Biochemist: Which surface does the binder cover? The target is a possible carbonyl reductase (NADPH) from Bacilli: MGIFKPMNYFDIDEATWQKFIDVNVYSGNALAKFYLSKMLDKDFGRIIFIASEEAIMPSGEMPQYSLTKTMNLSIAKSLSKLTAGTHVTVNTIMPGSTLTEGVEAMINNMYKDFDLPKKEWESDFMKNHRPLSQIQRLIRPEEIGRFVTFVASPYASSFSGEALRLDGGLVPTIF

The starting nanobody, numbered sequentially along its chain, is: EVQLVESGGGVVQPGGSLRLSCVASRITVSSSIMAWYRQTPGNQRDWLATITSSGSTYYADSVKGRFTVSRDNAKNTVYLQMNSLRPEDTALYYCRDGFYDYWGQGTLVTVSS

The predicted pose of the binder on its target:
């Protein structure tokens, strides 16, 4: 899925920008290039990039991360054009805030010191830092996994070149 | 380049008041989780008060009712109003951005007759 870290823009050095691009963009593109040719030969395939809601609504909290997720959208759209008239599709999924090890570490660092019970940390984070989320909870990884499984299936034949939002209503615009 | 700069410390008599300021550079205080801590020599930093991005405030029991955290978004500044000061409040007071984990260099408060 790539690397994730909130970072202040003025602390992001050149090496960090390059690392995020290498891990979050170039690695996925290399795999897509290798498999797309094979999928076109067989006239069936599913290429799915995992982006983020940060790709279309940068919070300002992680500009190096947000950039790489927007780059994933762009690559996926470009590759979808190469599949015209075939049974190969190329899509991007845009998860909202998901309970991952990285997000859990971030929340722990924010809340460990003050007098709020640990069971309230997730809801307080959503209220204060993700107020536009309609579900007001972190998405669980299995929720993403179920959607990926559907998009990867033969039954998802009408999706190609799409940026498929799965964010609990966090992004407030229709598109 | 990111900086948190505390000021307003000094010497005050027991029962007195002080207002500490934390001016932030390259951090927007209204978008972060900002907090005040204090430290005496040889001890860990103690959490005192937090103000969240939404403006919700939280206080340690030792200062609840005496200290008030607030902010001025136009000045990008966080405040700690300290009332009814006691000799045990003598410490170095730090401002913290809890989202990115930045700290100021501190301002000294001495409560002494």
């Amino acid at each position: 899925m790539g690397i994730f870290k909130p970072m202040n823009y003025f602390d992001i050095d050149e090496a960090t920008w390059q690392k995020f691009i290498d891990v979050n963009v170039y690695s996925g593109n290399a795999l897509a290039k290798f498999y797309l040719s094979k999928m076109l030969d067989k006239d069936f395939g599913r290429i799915i990039f995992i982006a983020s809601e940060e790709a279309i609504m940068p919070s300002g909290e992680m500009p190096q991360y947000s950039l790489t997720k927007t780059m994933n959208l762009s690559i996926a759209k470009s590759l979808s054009k190469l599949t015209a008239g075939t049974h190969v599709t190329v899509n991007t999924i845009m998860p909202g805030s998901t309970l991952t090890e990285g997000v859990e570490a971030m929340i722990n660092n924010m809340y460990k010191d003050f007098d709020l019970p640990k069971k309230e940390w997730e809801s307080d984070f959503m209220k204060n830092h993700r107020p536009l989320s309609q579900i007001q909870r972190l998405i669980r990884p299995e929720e993403i996994g179920r959607f990926v499984t559907f998009v990867a299936s033969p039954y998802a034949s009408s999706f190609s070149g799409e940026a498929l939002r799965l964010d609990g209503g966090l992004v407030p615009t229709i598109f | 380049e990111v900086q948190l700069v505390e000021s307003g410390g000094g010497v005050v008599q027991p029962g007195g008041s002080l207002r500490l300021s934390c001016v932030a550079s390259r951090i927007t205080v209204s978008s972060s989780i900002m907090a005040w801590y204090r430290q005496t020599p040889g001890n860990q930093r103690d959490w005192l008060a937090t103000i969240t991005s939404s403006g919700s405030t939280y206080y340690a029991d030792s200062v609840k009712g005496r200290f008030t955290v607030s902010r001025d978004n136009a000045k990008n500044t966080v405040y700690l109003q300290m009332n009814s000061l006691r000799p045990e409040d003598t410490a170095l007071y730090y401002c913290r951005d809890g989202f990115y984990d930045y700290w100021g260099q501190g301002t000294l408060v001495t409560v002494s007759s």

Structural biologist: It covers a patch of helices and loops: the target's Pro6 to Asp11, Glu61, and a stretch from Met106 to His129 that mixes hydrophobic and polar side chains. Every structure and binding verdict here comes from computation, not experiment. Each variant is built on, and compared with, the best design so far, the incumbent.

Biochemist: What does Ser54→Gln + Tyr100→His do to the nanobody?

Structural biologist: Predicted affinity is lower. In CDR2, Gln54 touches the target's Asn128 without serine's hydrogen bond. In CDR3, His100 bonds to the target's Asn8 backbone but gives up Pro6 packing and the Glu61 backbone bond.

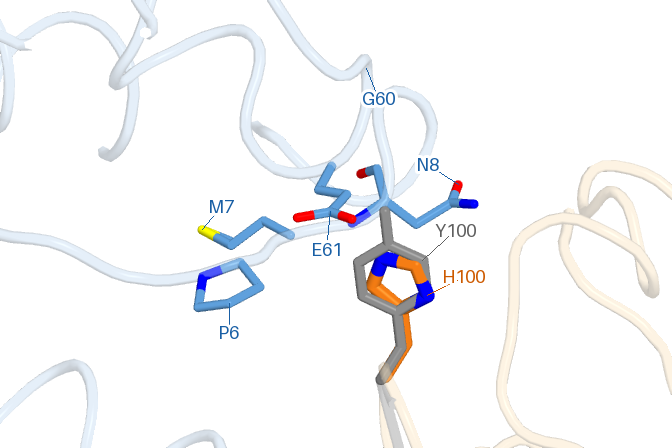
Tyr100→His near the target's Pro6, Asn8 and Glu61, with the old side chain gray, the new orange and target residues blue. Dashes in these pictures mark polar contacts in a single prediction; some don't hold up in repeat predictions, and the text doesn't count them.

Biochemist: And Ser53→Phe + Ser56→Gly + Arg96→Lys + Gly98→Ile?

Structural biologist: This also lowers predicted affinity. Ile98 packs against the target's Met110, but Lys96, also in CDR3, loses arginine's salt bridge to Asp113. In CDR2, Phe53 cannot donate serine's hydrogen bond to the Asn128 backbone.

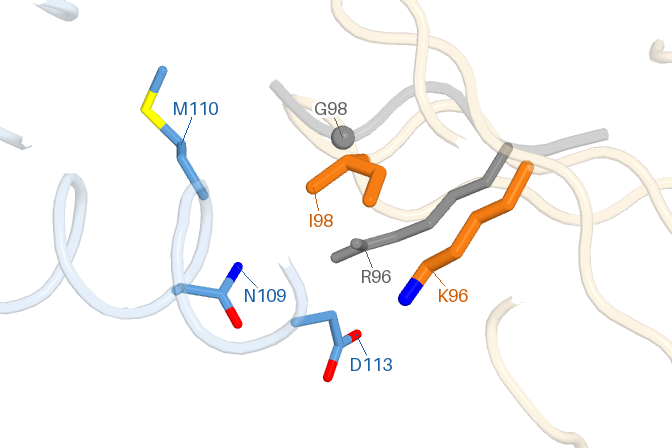
Arg96→Lys + Gly98→Ile beside the target's Asn109, Met110 and Asp113.

Biochemist: What about Tyr100→Lys + Asp101→Glu, both in CDR3?

Structural biologist: Predicted affinity is far lower. No reliable binding arrangement emerges, so new contacts cannot be read. Losing the ring that rests on the target's Pro6, Met7 and Asn8 is a plausible cause.

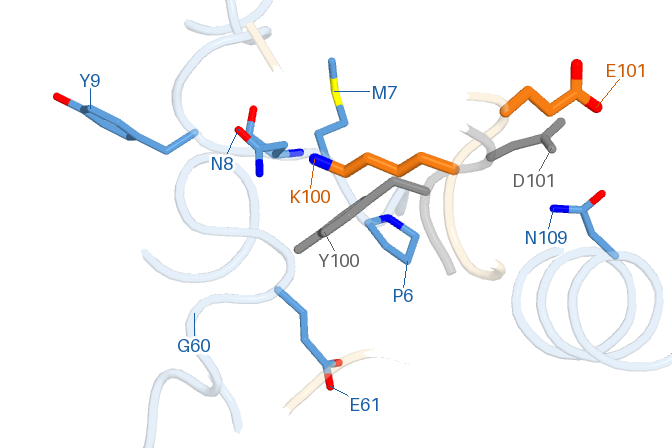
Tyr100→Lys + Asp101→Glu laid onto the earlier pose, near the target's Pro6, Glu61 and Asn109.

Biochemist: How does Gly98→Lys + Tyr102→His fare?

Structural biologist: Predicted affinity is higher, making this the incumbent. Where glycine only grazes the target, Lys98 packs along Met110, bonds to the Lys112 backbone and forms a salt bridge with Asp113. A long, positively tipped chain seems to suit this greasy yet acidic spot. His102, ending CDR3, keeps tyrosine's hydrogen bond to the target's Asp11.

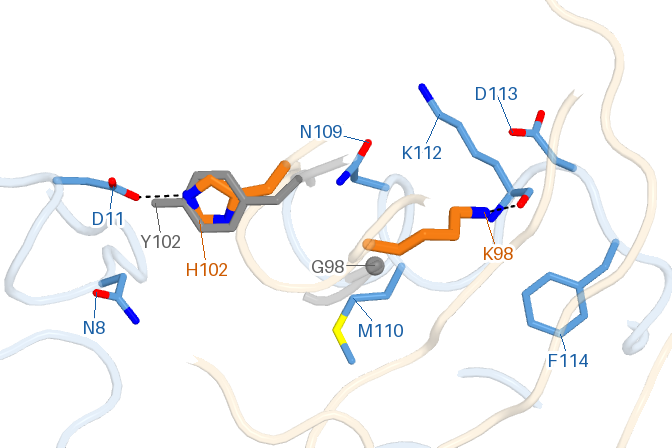
Gly98→Lys + Tyr102→His with the target's Asp11, Met110 and Asp113.

Biochemist: Then Ile33→Met + Thr50→Ser + Ser53→Ile + Phe99→Trp?

Structural biologist: Lower predicted affinity. Trp99 in CDR3 reaches more of the target, including Met106 and Phe125, but Met33 in CDR1 leaves Met110, and Ile53 drops the hydrogen bond to His129. The added coverage apparently does not compensate.

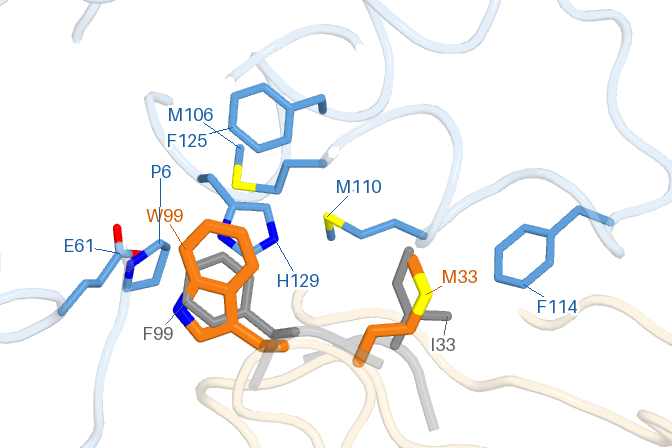
Phe99→Trp + Ile33→Met among the target's Met106, Met110, Phe114 and Phe125.

Biochemist: What happens with Ser53→Leu + Tyr100→Leu?

Structural biologist: Predicted affinity is much lower. Both leucines pack against the target, but the hydrogen bonds from serine to His129 and from tyrosine to the Glu61 backbone vanish. Hydrophobic contact alone seems insufficient.

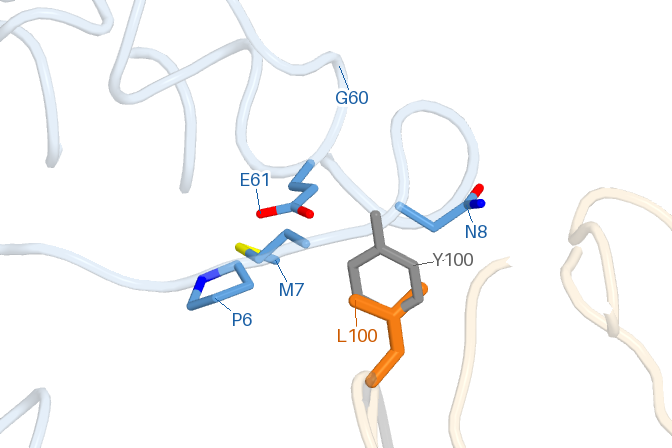
Tyr100→Leu beside the target's Pro6, Met7, Asn8 and Glu61.

Biochemist: And Ile33→Tyr + Ser54→Gly?

Structural biologist: Predicted affinity comes out higher, and both replacements carry forward. Tyr33 keeps isoleucine's packing on the target's Met110, Tyr111 and Phe114 and adds a hydrogen bond to Tyr111. Gly54 bonds backbone to backbone with Asn128, which serine only brushes in the preceding incumbent; glycine's flexibility may allow this approach.

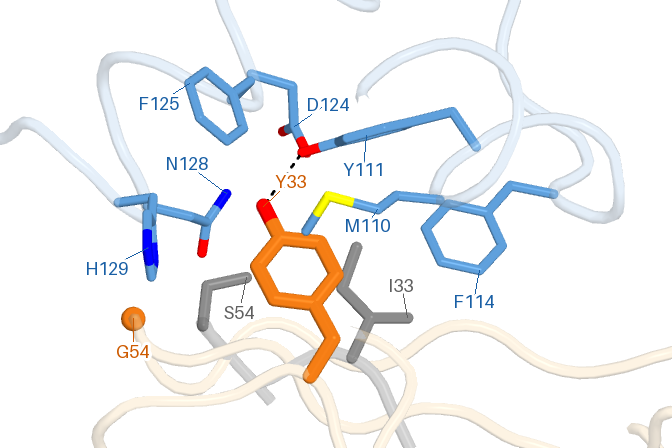
Ile33→Tyr + Ser54→Gly with the target's Met110, Tyr111, Phe114 and Asn128.

Biochemist: What of Thr52→Arg + Gly55→Phe, in CDR2?

Structural biologist: The variant has far lower predicted affinity. Arg52 gains a salt bridge to the target's Asp124, but Phe55 finds no lasting partner, and the binder's Gly54 and Ser56 lose their bonds to Asn128. Bulk probably disturbs the loop.

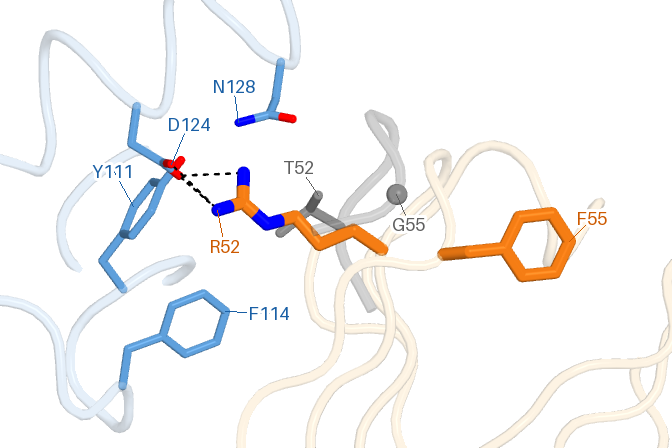
Thr52→Arg + Gly55→Phe near the target's Asp124 and Asn128.

Biochemist: How about Tyr33→Phe + Tyr58→His?

Structural biologist: Again, predicted affinity is far lower. Phe33 still packs but lacks the hydroxyl that bonds to the target's Tyr111. His58 in CDR2 keeps Phe114 but loses Leu116 and the Asp124 hydrogen bond. Either change could be responsible.

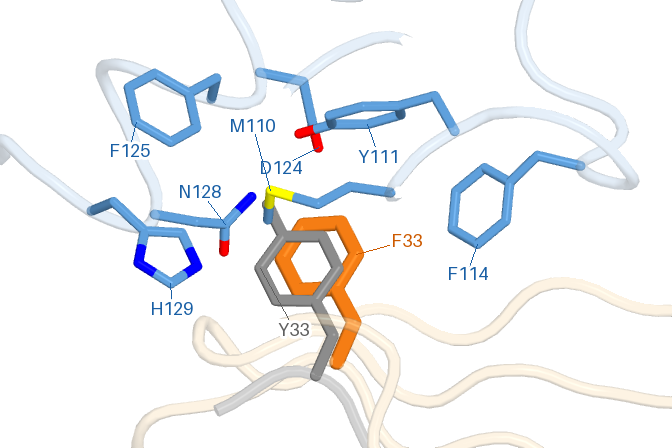
Tyr33→Phe among the target's Met110, Tyr111 and Phe114.

Biochemist: And Ser31→Leu + Tyr100→Arg?

Structural biologist: That gives lower predicted affinity. Leu31 in CDR1 only skims the target. Arg100 preserves the bond to the target's Glu61 backbone but not the packing on Pro6, Met7 and Asn8, suggesting that the bond alone is not enough.

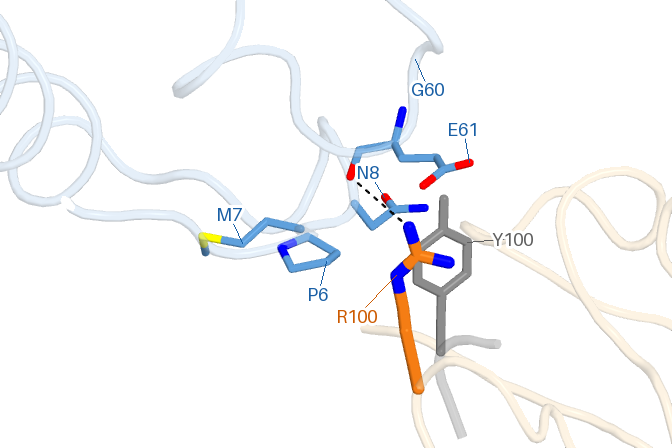
Tyr100→Arg beside the target's Pro6, Met7, Asn8 and Glu61.

Biochemist: What follows from Ser31→His + Tyr58→Trp + Phe99→Tyr + Tyr100→Lys?

Structural biologist: Much lower predicted affinity, with no dependable pose to inspect. The earlier Lys100 variant behaves likewise, which casts suspicion on that replacement without isolating it.

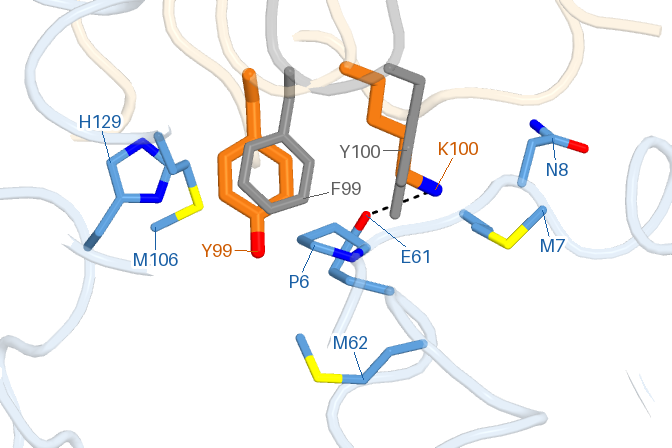
Phe99→Tyr + Tyr100→Lys with the target's Pro6, Glu61 and Met106.

Biochemist: Ile27→Leu + Thr52→Lys?

Structural biologist: Predicted affinity ends up far lower. Position 27 in CDR1 hardly meets the target either way. Lys52 pairs with the target's Asp124, but threonine's Asn128 bond goes, as do the bonds from the binder's Ser53 and Gly54. As with arginine, the salt bridge seems a poor trade.

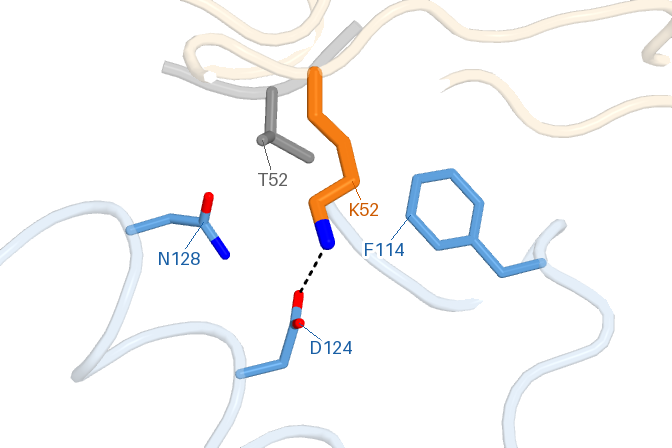
Thr52→Lys near the target's Phe114, Asp124 and Asn128.

Biochemist: What about Arg26→Gln + Ile27→Thr + Tyr33→Phe + Thr50→Ile?

Structural biologist: Predicted affinity is much lower. Gln26 in CDR1 and Ile50 in CDR2 retain their target contacts, and Thr27 adds a bond to Asn8. However, Phe33 loses the Tyr111 bond and Phe114 packing, while Gly54 loses its Asn128 bond. The missing hydroxyl is again a suspect.

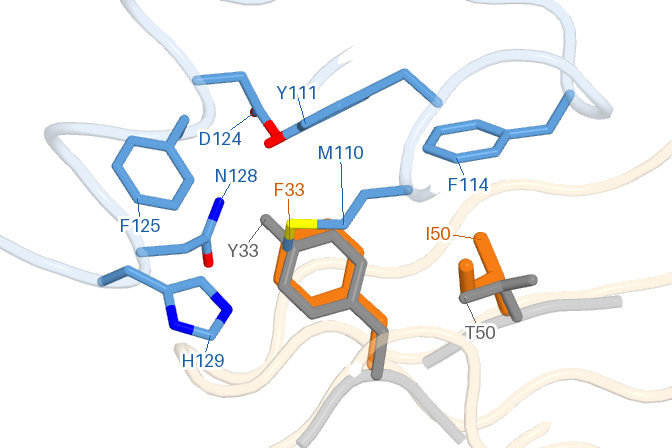
Tyr33→Phe + Thr50→Ile with the target's Tyr111, Phe114 and Asn128.

Biochemist: And Ser31→Asp + Ser56→Tyr?

Structural biologist: Lower, in predicted affinity. Asp31 stays peripheral, while Tyr56 in CDR2 exchanges serine's hydrogen bond to the target's Asn128 for packing on Lys127 and Asn128. The binder's Tyr100 also loses its Glu61 bond.

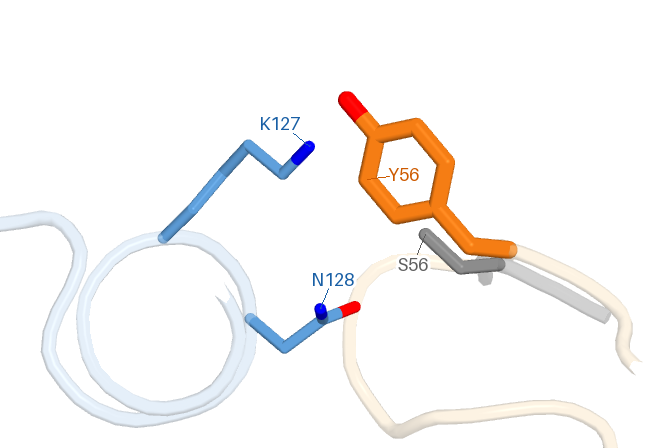
Ser56→Tyr beside the target's Lys127 and Asn128.

Biochemist: How does Val29→Ile + Thr57→Leu + Phe99→Leu + Tyr100→His do?

Structural biologist: Predicted affinity is higher, so this becomes the incumbent. Ile29 in CDR1 and Leu57 in CDR2 make no stable target contact. Leu99 keeps the target's Pro6 and Glu61 but releases Met106, Met110 and His129. His100 packs on Pro6, Met7, Asn8 and Glu61 and bonds to the Met7 and Glu61 backbones. It fits differently than in the first variant, perhaps because of its smaller neighbor, but no replacement earns sole credit.

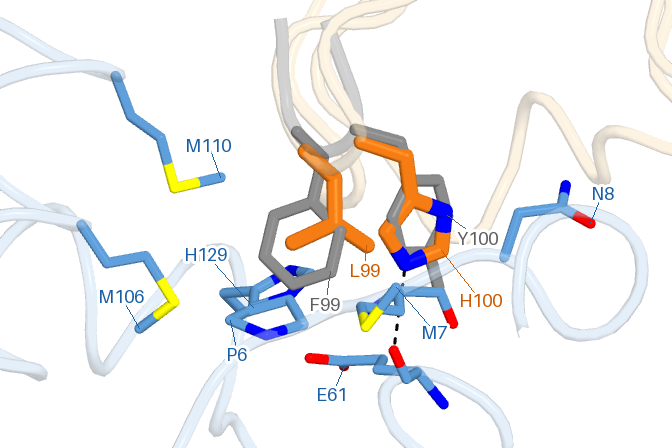
Tyr100→His + Phe99→Leu with the target's Pro6, Met7, Glu61 and Met110.

Biochemist: And Arg26→Gln + Tyr33→Ser?

Structural biologist: Far lower predicted affinity results. Gln26 keeps arginine's contacts with the target's Asn8 and Phe10. Ser33 loses the Tyr111 bond and only grazes Met110, Phe114 and His129, so a hydroxyl without the ring appears too short.

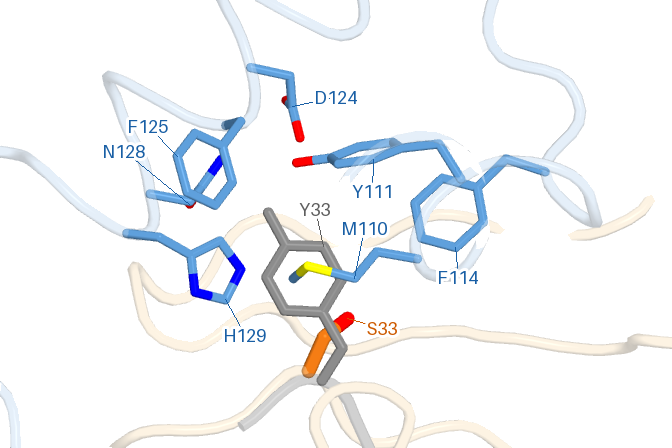
Tyr33→Ser among the target's Met110, Tyr111, Phe114 and His129.

Biochemist: What does Thr52→Asp + Gly55→Ile give?

Structural biologist: Predicted affinity is considerably lower. Asp52 loses threonine's packing and hydrogen bond at the target's Asn128, Ile55 adds little, and Gly54's backbone bond disappears. This turn seems to tolerate charge or bulk poorly.

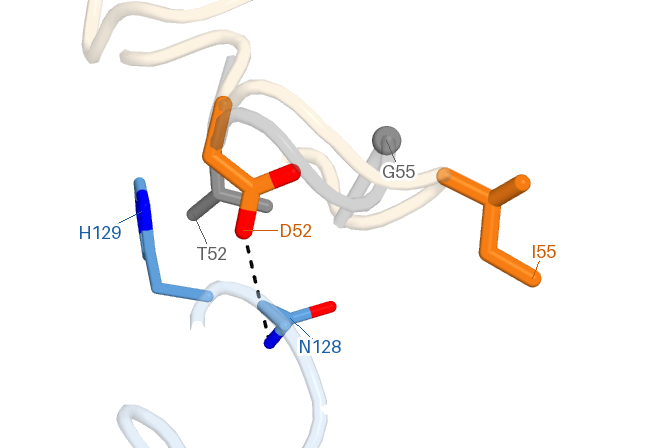
Thr52→Asp + Gly55→Ile near the target's Asn128 and His129.

Biochemist: Which design is best overall?

Structural biologist: The incumbent carrying Val29→Ile + Ile33→Tyr + Ser54→Gly + Thr57→Leu + Gly98→Lys + Phe99→Leu + Tyr100→His + Tyr102→His. Its predicted affinity is far higher than the start's, and its interface is modelled with confidence: EVQLVESGGGVVQPGGSLRLSCVASRITISSSYMAWYRQTPGNQRDWLATITSGGSLYYADSVKGRFTVSRDNAKNTVYLQMNSLRPEDTALYYCRDKLHDHWGQGTLVTVSS

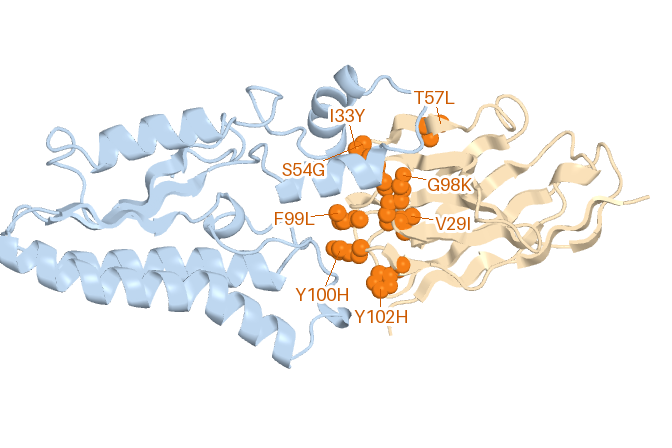
The final complex, target pale blue and binder pale orange, with side chains that differ from the start as orange spheres.

Biochemist: So what does this target want from a binder?

Structural biologist: The predictions favor side chains that both pack and make polar contacts: tyrosine at 33 against the target's Met110, Tyr111 and Phe114; tyrosine at 58 by Phe114 and Asp124; lysine at 98 reaching Asp113; and a polar ring at 100 spanning Pro6, Met7, Asn8 and the Glu61 backbone. The binder's Leu99 suffices beside Pro6, and His102 holds Asp11. Around the target's Asn128 and His129, they favor a compact CDR2, with threonine at 52, serines at 53 and 56, and glycines at 54 and 55.

They disfavor charge at 52, bulky hydrophobes along that turn, losing the ring or hydroxyl at 33, and lysine, arginine or leucine at 100. Since every variant combines replacements, these preferences remain inferences.